The target is a DUF4412 domain-containing protein from a Bacteroidota bacterium. Its site consists mostly of β-strands, where aromatic and aliphatic side chains lie among charged ones. The binder is a 123-residue nanobody, numbered sequentially rather than by an antibody scheme. All structures and outcomes here are computed predictions, untested by experiment.

Target sequence: MQRWWAFVLWSSLTLGSSRAYAQGEVFKAPTRPFEGFIFYKVRFRGPAAESLKENNPPTEMQLYIRGNRFLINEAGGNFPISRLYDPDSDWMYVLDPLYKRAFKYEKYRKKARNYPATYTGDSLQILGLWCYEFVVKKPDEEITYYVNPKYRVDLSLFAGKKRAQAFFLNEGLYGAIPLKMIRKRKDLTIEVVAYIVKAIRLDPRTLKIPKDYEILGYDYRR

Starting binder: QVQLQESGGGLVQAGSSLRLACAATGSISSFTLVGWYRQAPGKQRGMVAIIDNFEMPIYADSVKGRFTISRDNAKNTVYLQMNSLKPEDTATYYCHAITKVDTGYDYSNEEYWGQGTQVTVSS

A model of the two together, with the target as the first chain:
């Protein structure tokens, strides 16, 4: 059924408290919140990658966002997965279009720890956009983010939203939406790189649970 | 290689309907994103409707409620049903696709454009 696989990729990306160290010149310019979509390719490298690929993990990720409403799709694996955040209910939902159901999704996890994001001084271009390199070091992994400061969510729209969880909800990066992420573990490197970024007005109905869907509870802890 | 072939354009009167089709042929495994753009004389090419591999459609504001995009994955074909056509819908309509192509070692996402089909809506 639905696996926590997508949340494993993103659940360690909590809102950081590294504001003092990551506030440099990168975020000086004001900007409007991003609305539109970003499609990413997911690649796996390292000694464990061959074994992981035999389980057909997702190789594509798609973000659609408008304000504090977002949809994250994962494709290319055994099962397509759609996760929608509804700010009106403050629930994450896993969508099942085949049976027209939406499952309330509550990830049960231990208390999250905040790890600072540190600007390295390096940059590169992704899709013609200058992106600045930030690193988050954790005991068992290192995460490198490449962000363009003009591509951000408005974090204030998520104030008081306890169930919104996504890789771009990061106070240490002022809500910047990474265009590239490298998650390096002992035997596995996961690389996520944007290949489409489209600023486009989204119909709010597109980012809502369709009216003919049944909304159900879900307990994934078992 | 992948080729996109549009069909269904033509000359119609305002208020009429047309149905465009875009069929993909060649070494295609799937559409990641596919849809229609249009370009009127003297204007830049703009998005009309696109649909992703999760069948979520996005429409330009000017066509919402009048146009419907759909896809037939078995035929690698995307359709645009255009109802209540207006003279301002006159344009060349281009099929556009981001396709997933197996490279033997990995997958690539390749961009393709059709040659375009003319839609002319007279008053």
């Amino acid at each position: 059924m639905q696996r926590w696989w997508a949340f494993v990729l993103w659940s360690s990306l909590t809102l950081g408290s590294s504001r003092a160290y990551a506030q440099g010149e990168v975020f000086k310019a004001p900007t409007r919140p991003f609305e539109g979509f970003i499609f990413y390719k997911v690649r796996f490298r390292g000694p464990a990658a061959e074994s992981l690929k035999e389980n057909n993990p997702p190789t594509e990720m798609q973000l659609y966002i408008r304000g504090n409403r977002f949809l994250i799709n994962e494709a290319g694996g055994n099962f397509p997965i759609s996760r929608l955040y509804d700010p009106d209910s403050d629930w994450m939902y896993v969508l099942d279009p085949l049976y027209k159901r939406a499952f309330k999704y509550e990830k049960y996890r231990k208390k999250a720890r905040n790890y600072p994001a540190t600007y390295t001084g390096d940059s590169l271009q992704i899709l013609g956009l200058w992106c600045y390199e930030f690193v988050v070091k954790k005991p068992d992994e290192e995460i490198t983010y490449y962000v363009n400061p003009k591509y951000r969510v408005d974090l204030s729209l998520f104030a008081g939203k306890k169930r919104a969880q996504a890789f771009f909800l990061n106070e240490g990066l002022y809500g910047a939406i990474p265009l590239k992420m490298i998650r390096k573990r002992k035997d596995l490197t996961i690389e996520v790189v944007a290949y489409i970024v489209k600023a486009i007005r989204l119909d709010p109905r597109t980012l809502k649970i369709p009216k003919d869907y049944e909304i159900l509870g879900y307990d994934y802890r078992r | 290689q992948v080729q996109l072939q549009e069909s269904g354009g033509g000359l119609v009167q305002a208020g009429s309907s047309l149905r465009l089709a875009c069929a993909a042929t060649g070494s295609i495994s799937s559409f990641t994103l596919v849809g229609w753009y249009r370009q009127a004389p003297g204007k830049q090419r703009g998005m009309v409707a696109i649909i992703d591999n999760f069948e979520m459609p996005i429409y330009a504001d000017s066509v919402k409620g009048r146009f419907t995009i759909s896809r037939d994955n078995a035929k690698n074909t995307v359709y645009l049903q255009m109802n209540s056509l207006k003279p301002e819908d006159t344009a060349t309509y281009y099929c556009h696709a981001i396709t997933k192509v197996d490279t033997g070692y990995d997958y690539s996402n390749e961009e393709y454009w059709g040659q375009g089909t003319q839609v002319t809506v007279s008053s």

Each variant is made from the best design so far, called the reference, and compared with it. All edits are in the binder.

## Variant 1: F54M+D102E+Y105D

In CDR2, F54 rests against target Q62, N73, E74, A75 and P80, while D102 and Y105 in CDR3 have no lasting contacts. The variant is predicted to bind far worse. No reliable pose emerges; losing the broadly packed ring is a plausible cause, though the edits cannot be separated.

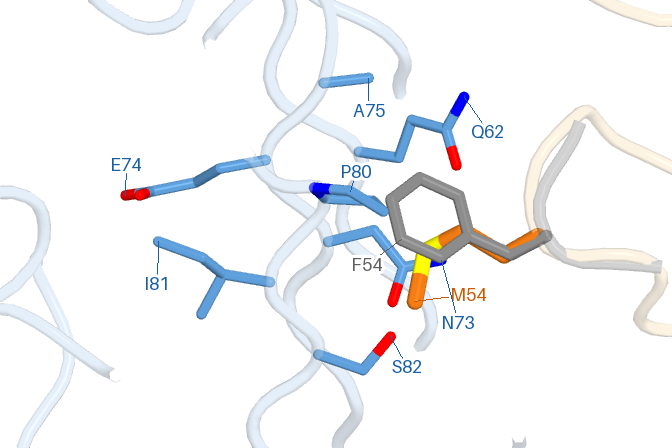
F54M overlaid on the reference pose, with the old side chain gray, the new one orange, and target residues including Q62, N73 and P80 blue. Each close-up shows one of several predicted models, with close polar atoms joined by dashes; a bond that most other predictions lack is treated as absent in the text.

## Variant 2: T32A+N109S

T32 in CDR1 touches target F39, and N109 in CDR3 hydrogen-bonds to target E60 and lies against Y195. With both shortened, predicted binding worsens sharply. The binder cannot be placed with confidence, but the smaller side chains may fall short of these partners.

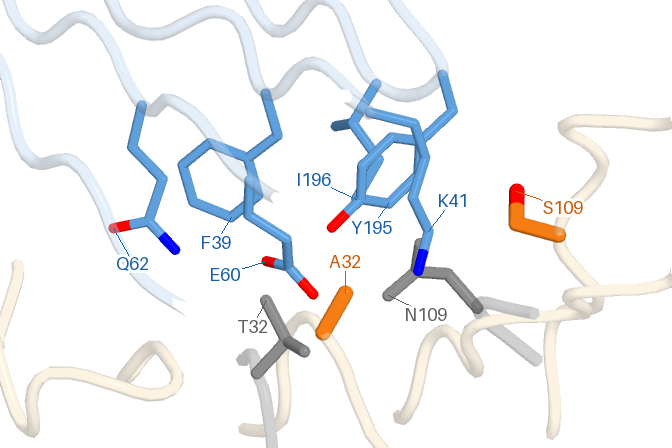
T32A and N109S with target F39, E60 and Y195.

## Variant 3: F54P+K100M+N109F

These edits replace the F54 ring at the target's Q62–P80 patch, along with K100 and N109, which hydrogen-bond to target T59 and E60 respectively. The prediction is greatly reduced binding, with no dependable pose. Methionine and phenylalanine cannot supply equivalent side-chain hydrogen bonds, and proline may distort CDR2.

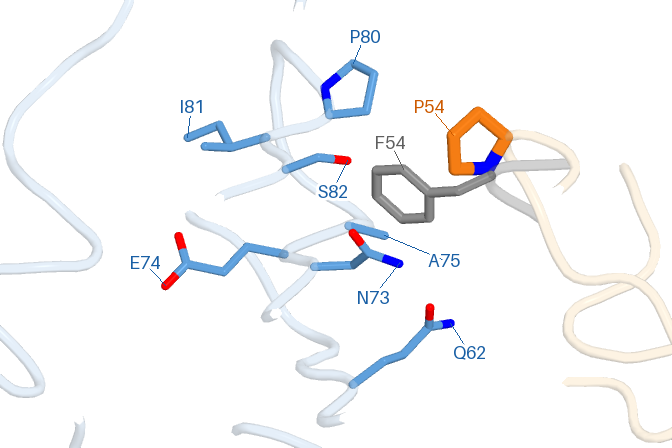
F54P overlaid on the reference pose, with target Q62, N73 and P80.

## Variant 4: L33I+F54M+D102E

L33 in CDR1 sits against target F37 and F39, F54 covers its patch, and D102 has no stable partner. After these edits, the binder is expected to bind more loosely.

I33 keeps both aromatic neighbours and adds target I196, E102 grazes target K41, and M54 retains only target A75. Binder K100 gains a salt bridge to target E60, while N109 leaves target Y195. The reduced packing at position 54 probably outweighs the gains.

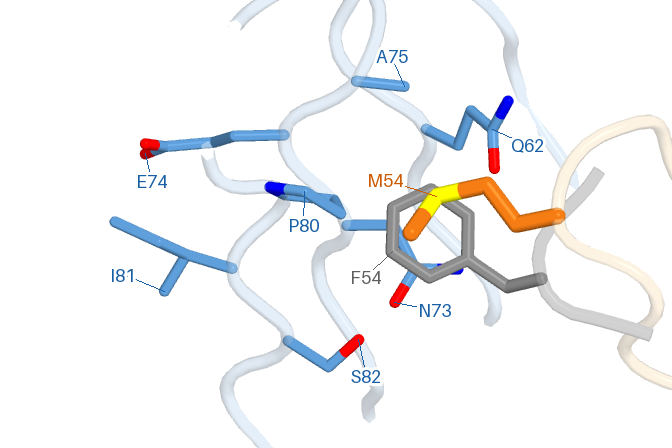
F54M with target Q62, N73, A75 and P80.

## Variant 5: T32K+D102E+Y105D

T32 contacts target F39, whereas neither D102 nor Y105 holds the target steadily. Carrying these edits, the binder forms a stronger modelled interaction, and it becomes the reference.

K32 now lies against target E60, while E102 and D105 remain unengaged. Binder I98 gains target Y195, and framework K64 loses its salt bridge to target D203. A positive charge near E60 may explain the improvement, although T32K is not tried alone.

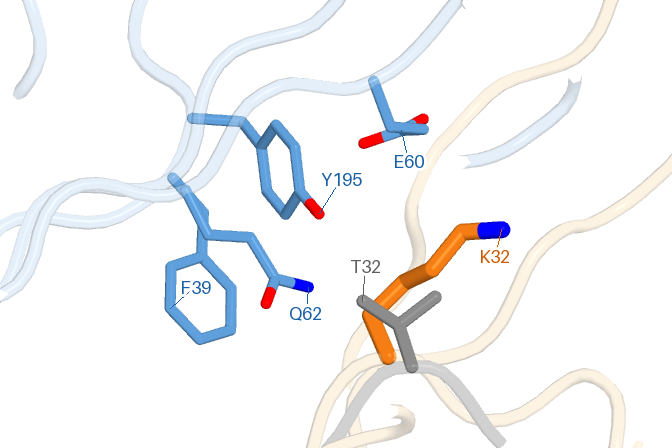
T32K with target F39, E60, Q62 and Y195.

## Variant 6: D52S+F54Y+D106W

D52 in CDR2 touches target F39 and hydrogen-bonds to Y64, F54 occupies its patch, and D106 in CDR3 forms salt bridges with target K41 and R43. The variant is predicted to bind much worse. Its pose is uncertain; lost polar pairings or crowding by the larger rings could be responsible.

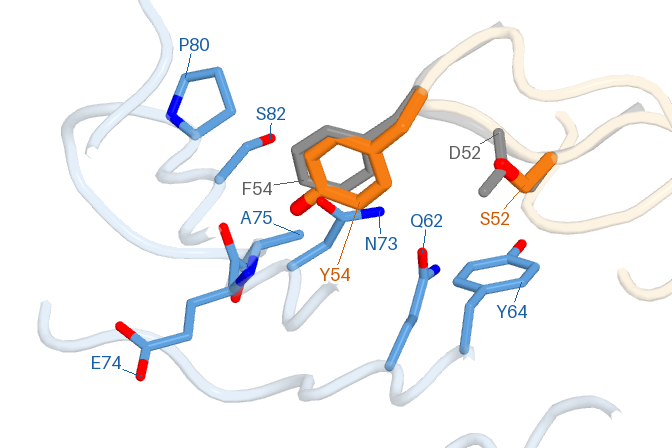
F54Y and D52S overlaid on the reference pose, with target Q62, Y64 and N73.

## Variant 7: F54M+Y107V

F54 meets target Q62, N73, A75 and P80. Y107 in CDR3 lies against target K41 and E60, hydrogen-bonding to both and to the T59 backbone. Computed binding worsens greatly, and no trustworthy pose results. Giving up an aromatic anchor in each loop may be too costly.

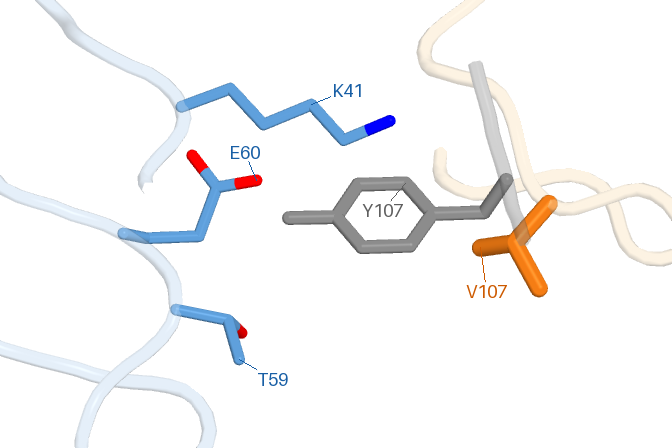
Y107V overlaid on the reference pose, with target K41, T59 and E60.

## Variant 8: K100L+Y107V

In the reference, K100 has no persistent contact, and Y107 engages target K41, T59 and E60. The prediction is greatly enhanced binding, and both edits are carried forward.

L100 and V107 both press against target K41 and Y195, with V107 also reaching V193. Binder E102 gains a salt bridge to target K41 and K64 regains target D203, while D106 loses its salt bridges. The aliphatic pair probably suits the nonpolar surface formed by the target's valine, tyrosine ring and lysine stem. Since variant 7 also contains Y107V, the accompanying edit evidently matters.

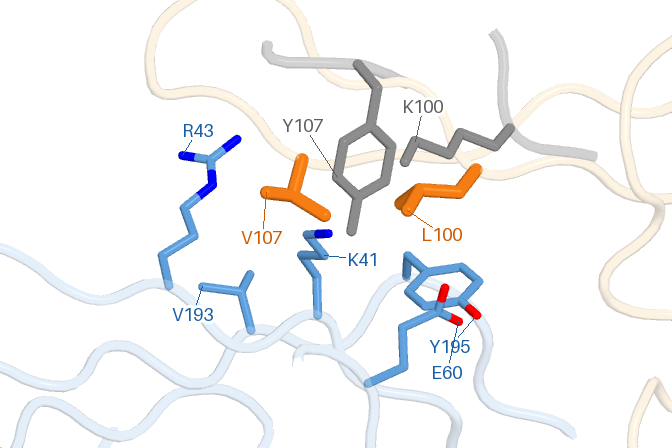
Y107V and K100L, with the old binder overlaid on the new pose, beside target K41, V193 and Y195.

## Variant 9: L33F+L100R

L33 contacts target F37 and F39, and L100 contacts target K41 and Y195. After these edits, the binder is expected to bind far more loosely. No pose is well supported, but phenylalanine may crowd the target's rings, and arginine may be repelled by K41.

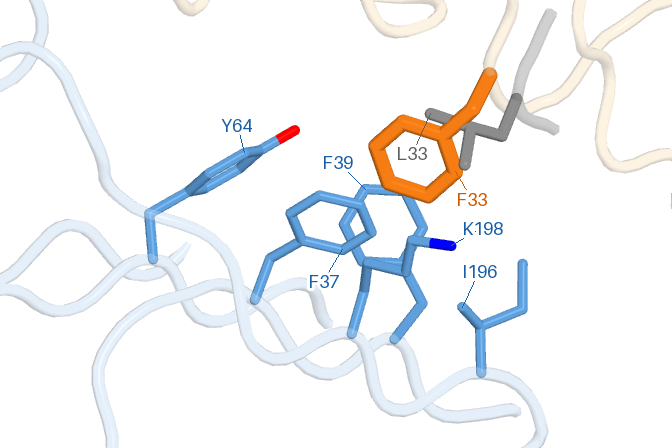
L33F with target F37, F39 and I196.

## Variant 10: M56E+I98Y

M56 in CDR2 lies against target Y64 and T206, and I98 in CDR3 against target I196. With these edits, the modelled interaction is far weaker than the reference's, and its geometry is unresolved. Burying a carboxylate and fitting a bulky ring into an aliphatic contact are both plausible penalties.

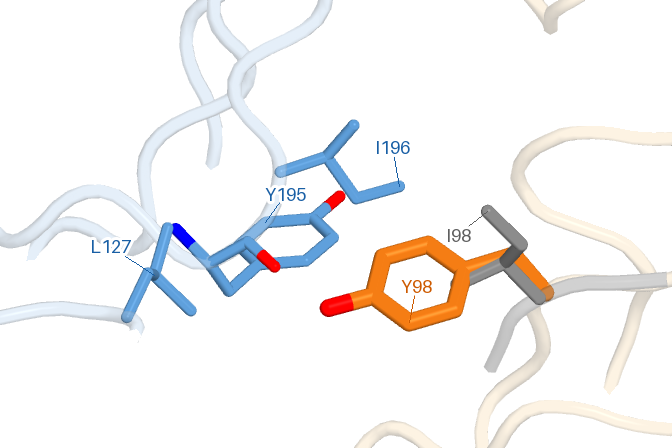
I98Y overlaid on the reference pose, with target L127, Y195 and I196.

## Variant 11: I50Y+D52R

I50 in CDR2 touches target F37, while D52 meets target F39 and hydrogen-bonds to Y64. The variant is predicted to bind far worse and finds no convincing pose. Both replacements may be too large for this aromatic surface, and arginine also removes a hydrogen-bond acceptor.

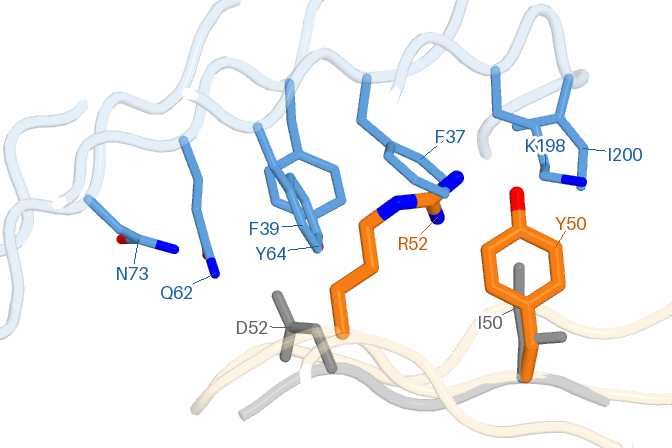
D52R and I50Y overlaid on the reference pose, with target F37, F39 and Y64.

## Variant 12: K32A+F54L+V107P

K32 now forms a salt bridge with target E60 and touches Y195. F54 covers its patch, and V107 meets target K41, V193 and Y195. Predicted binding falls steeply.

A32 keeps only Y195, L54 loses target P80, and P107 preserves valine's partners. Binder D105 also loses a salt bridge to target R45. The missing charge pairs and reduced packing probably contribute together.

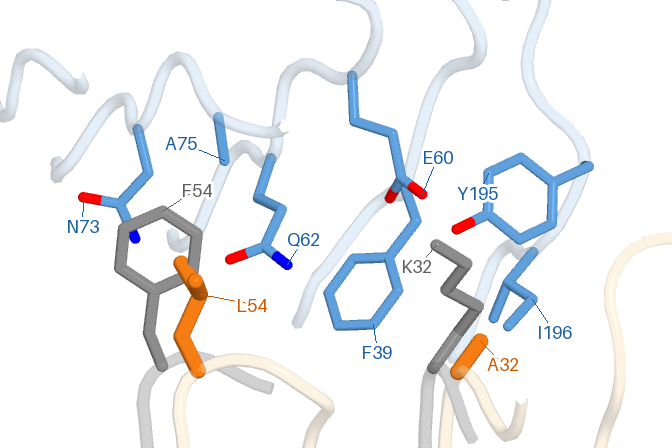
F54L and K32A with target E60, Q62, N73 and Y195.

## Variant 13: F54S+D105N+V107R

F54 and V107 hold the same patches, while D105 makes a backbone hydrogen bond to target R43 and a salt bridge with R45. The prediction is much reduced binding, without a reliable pose. Serine offers little packing surface, and a more positive CDR3 probably suits the target's basic strand poorly.

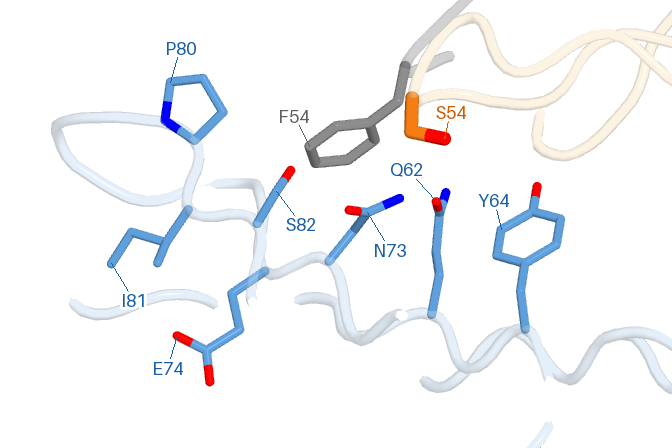
F54S overlaid on the reference pose, with target Q62, N73 and P80.

## Variant 14: K32I+L33P+S108R

K32 engages target E60 and Y195, L33 rests on target F37 and F39, and S108 in CDR3 only brushes Y195. After these edits, the binder is expected to hold far more loosely.

I32 has no stable contact, P33 keeps leucine's partners and adds target I196, and R108 skims target L127 and Y195. Binder I50, D52 and V107 lose their packing against target F37, F39 and K41 respectively. The lost salt bridge may be compounded by proline reshaping CDR1.

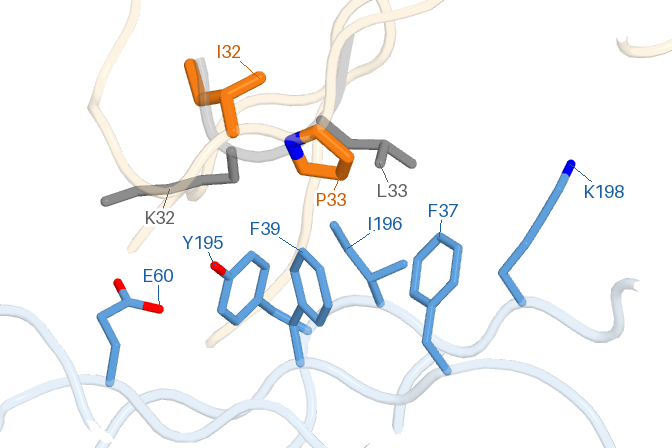
L33P and K32I with target F37, F39, E60 and I196.

## Variant 15: K32V+F54T+M56V

K32 pairs with target E60, F54 covers its patch, and M56 touches target Y64 and T206. Carrying these edits, the binder forms a far weaker predicted interaction than the reference. Its placement is uncertain, but the short, branched replacements probably cannot reach the same partners.

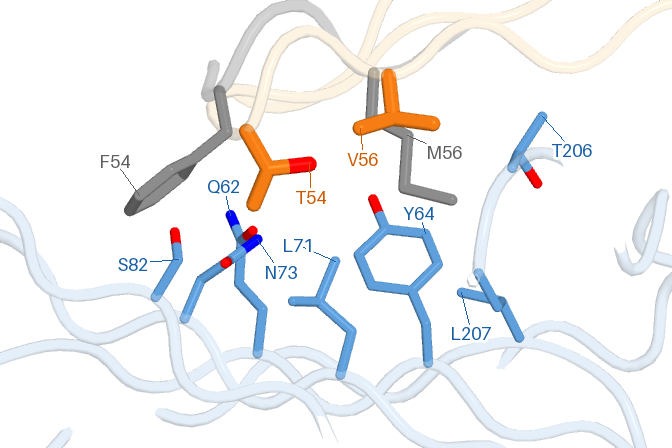
F54T and M56V overlaid on the reference pose, with target Q62, Y64, N73 and T206.

## The resulting design

The best design is variant 8, which carries T32K+K100L+D102E+Y105D+Y107V and is predicted to bind far better than the starting binder. Its interface is modelled with confidence.

Final binder: QVQLQESGGGLVQAGSSLRLACAATGSISSFKLVGWYRQAPGKQRGMVAIIDNFEMPIYADSVKGRFTISRDNAKNTVYLQMNSLKPEDTATYYCHAITLVETGDDVSNEEYWGQGTQVTVSS

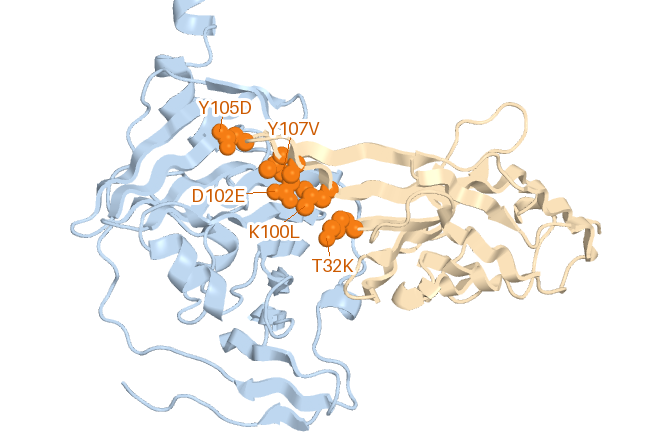
The final complex, with the target pale blue, the binder pale orange and side chains that differ from the start as orange spheres.

The predictions favor a nonpolar core flanked by complementary charges. Binder L33, I50, M56 and I58 cover the target's F37, F39 and Y64 surface, while aliphatic I98, L100 and V107 cover the region of V193, Y195 and I196. Binder D52 and N53 hydrogen-bond to target Y64 and Q62. Phenylalanine appears preferable at binder position 54: every variant replacing it fares worse, though always alongside other edits.

Around this core, the models favor lysine at 32 facing target E60, and acidic residues at 102 and 105 facing target K41, R43 and R45. Framework D61 and K64 pair with target R201 and D203. As far as combined edits allow a judgment, the predictions argue against bulkier side chains at 33, 50, 52 and 98, new charges at 56, 100 and 107, and prolines introduced into the contacting loops.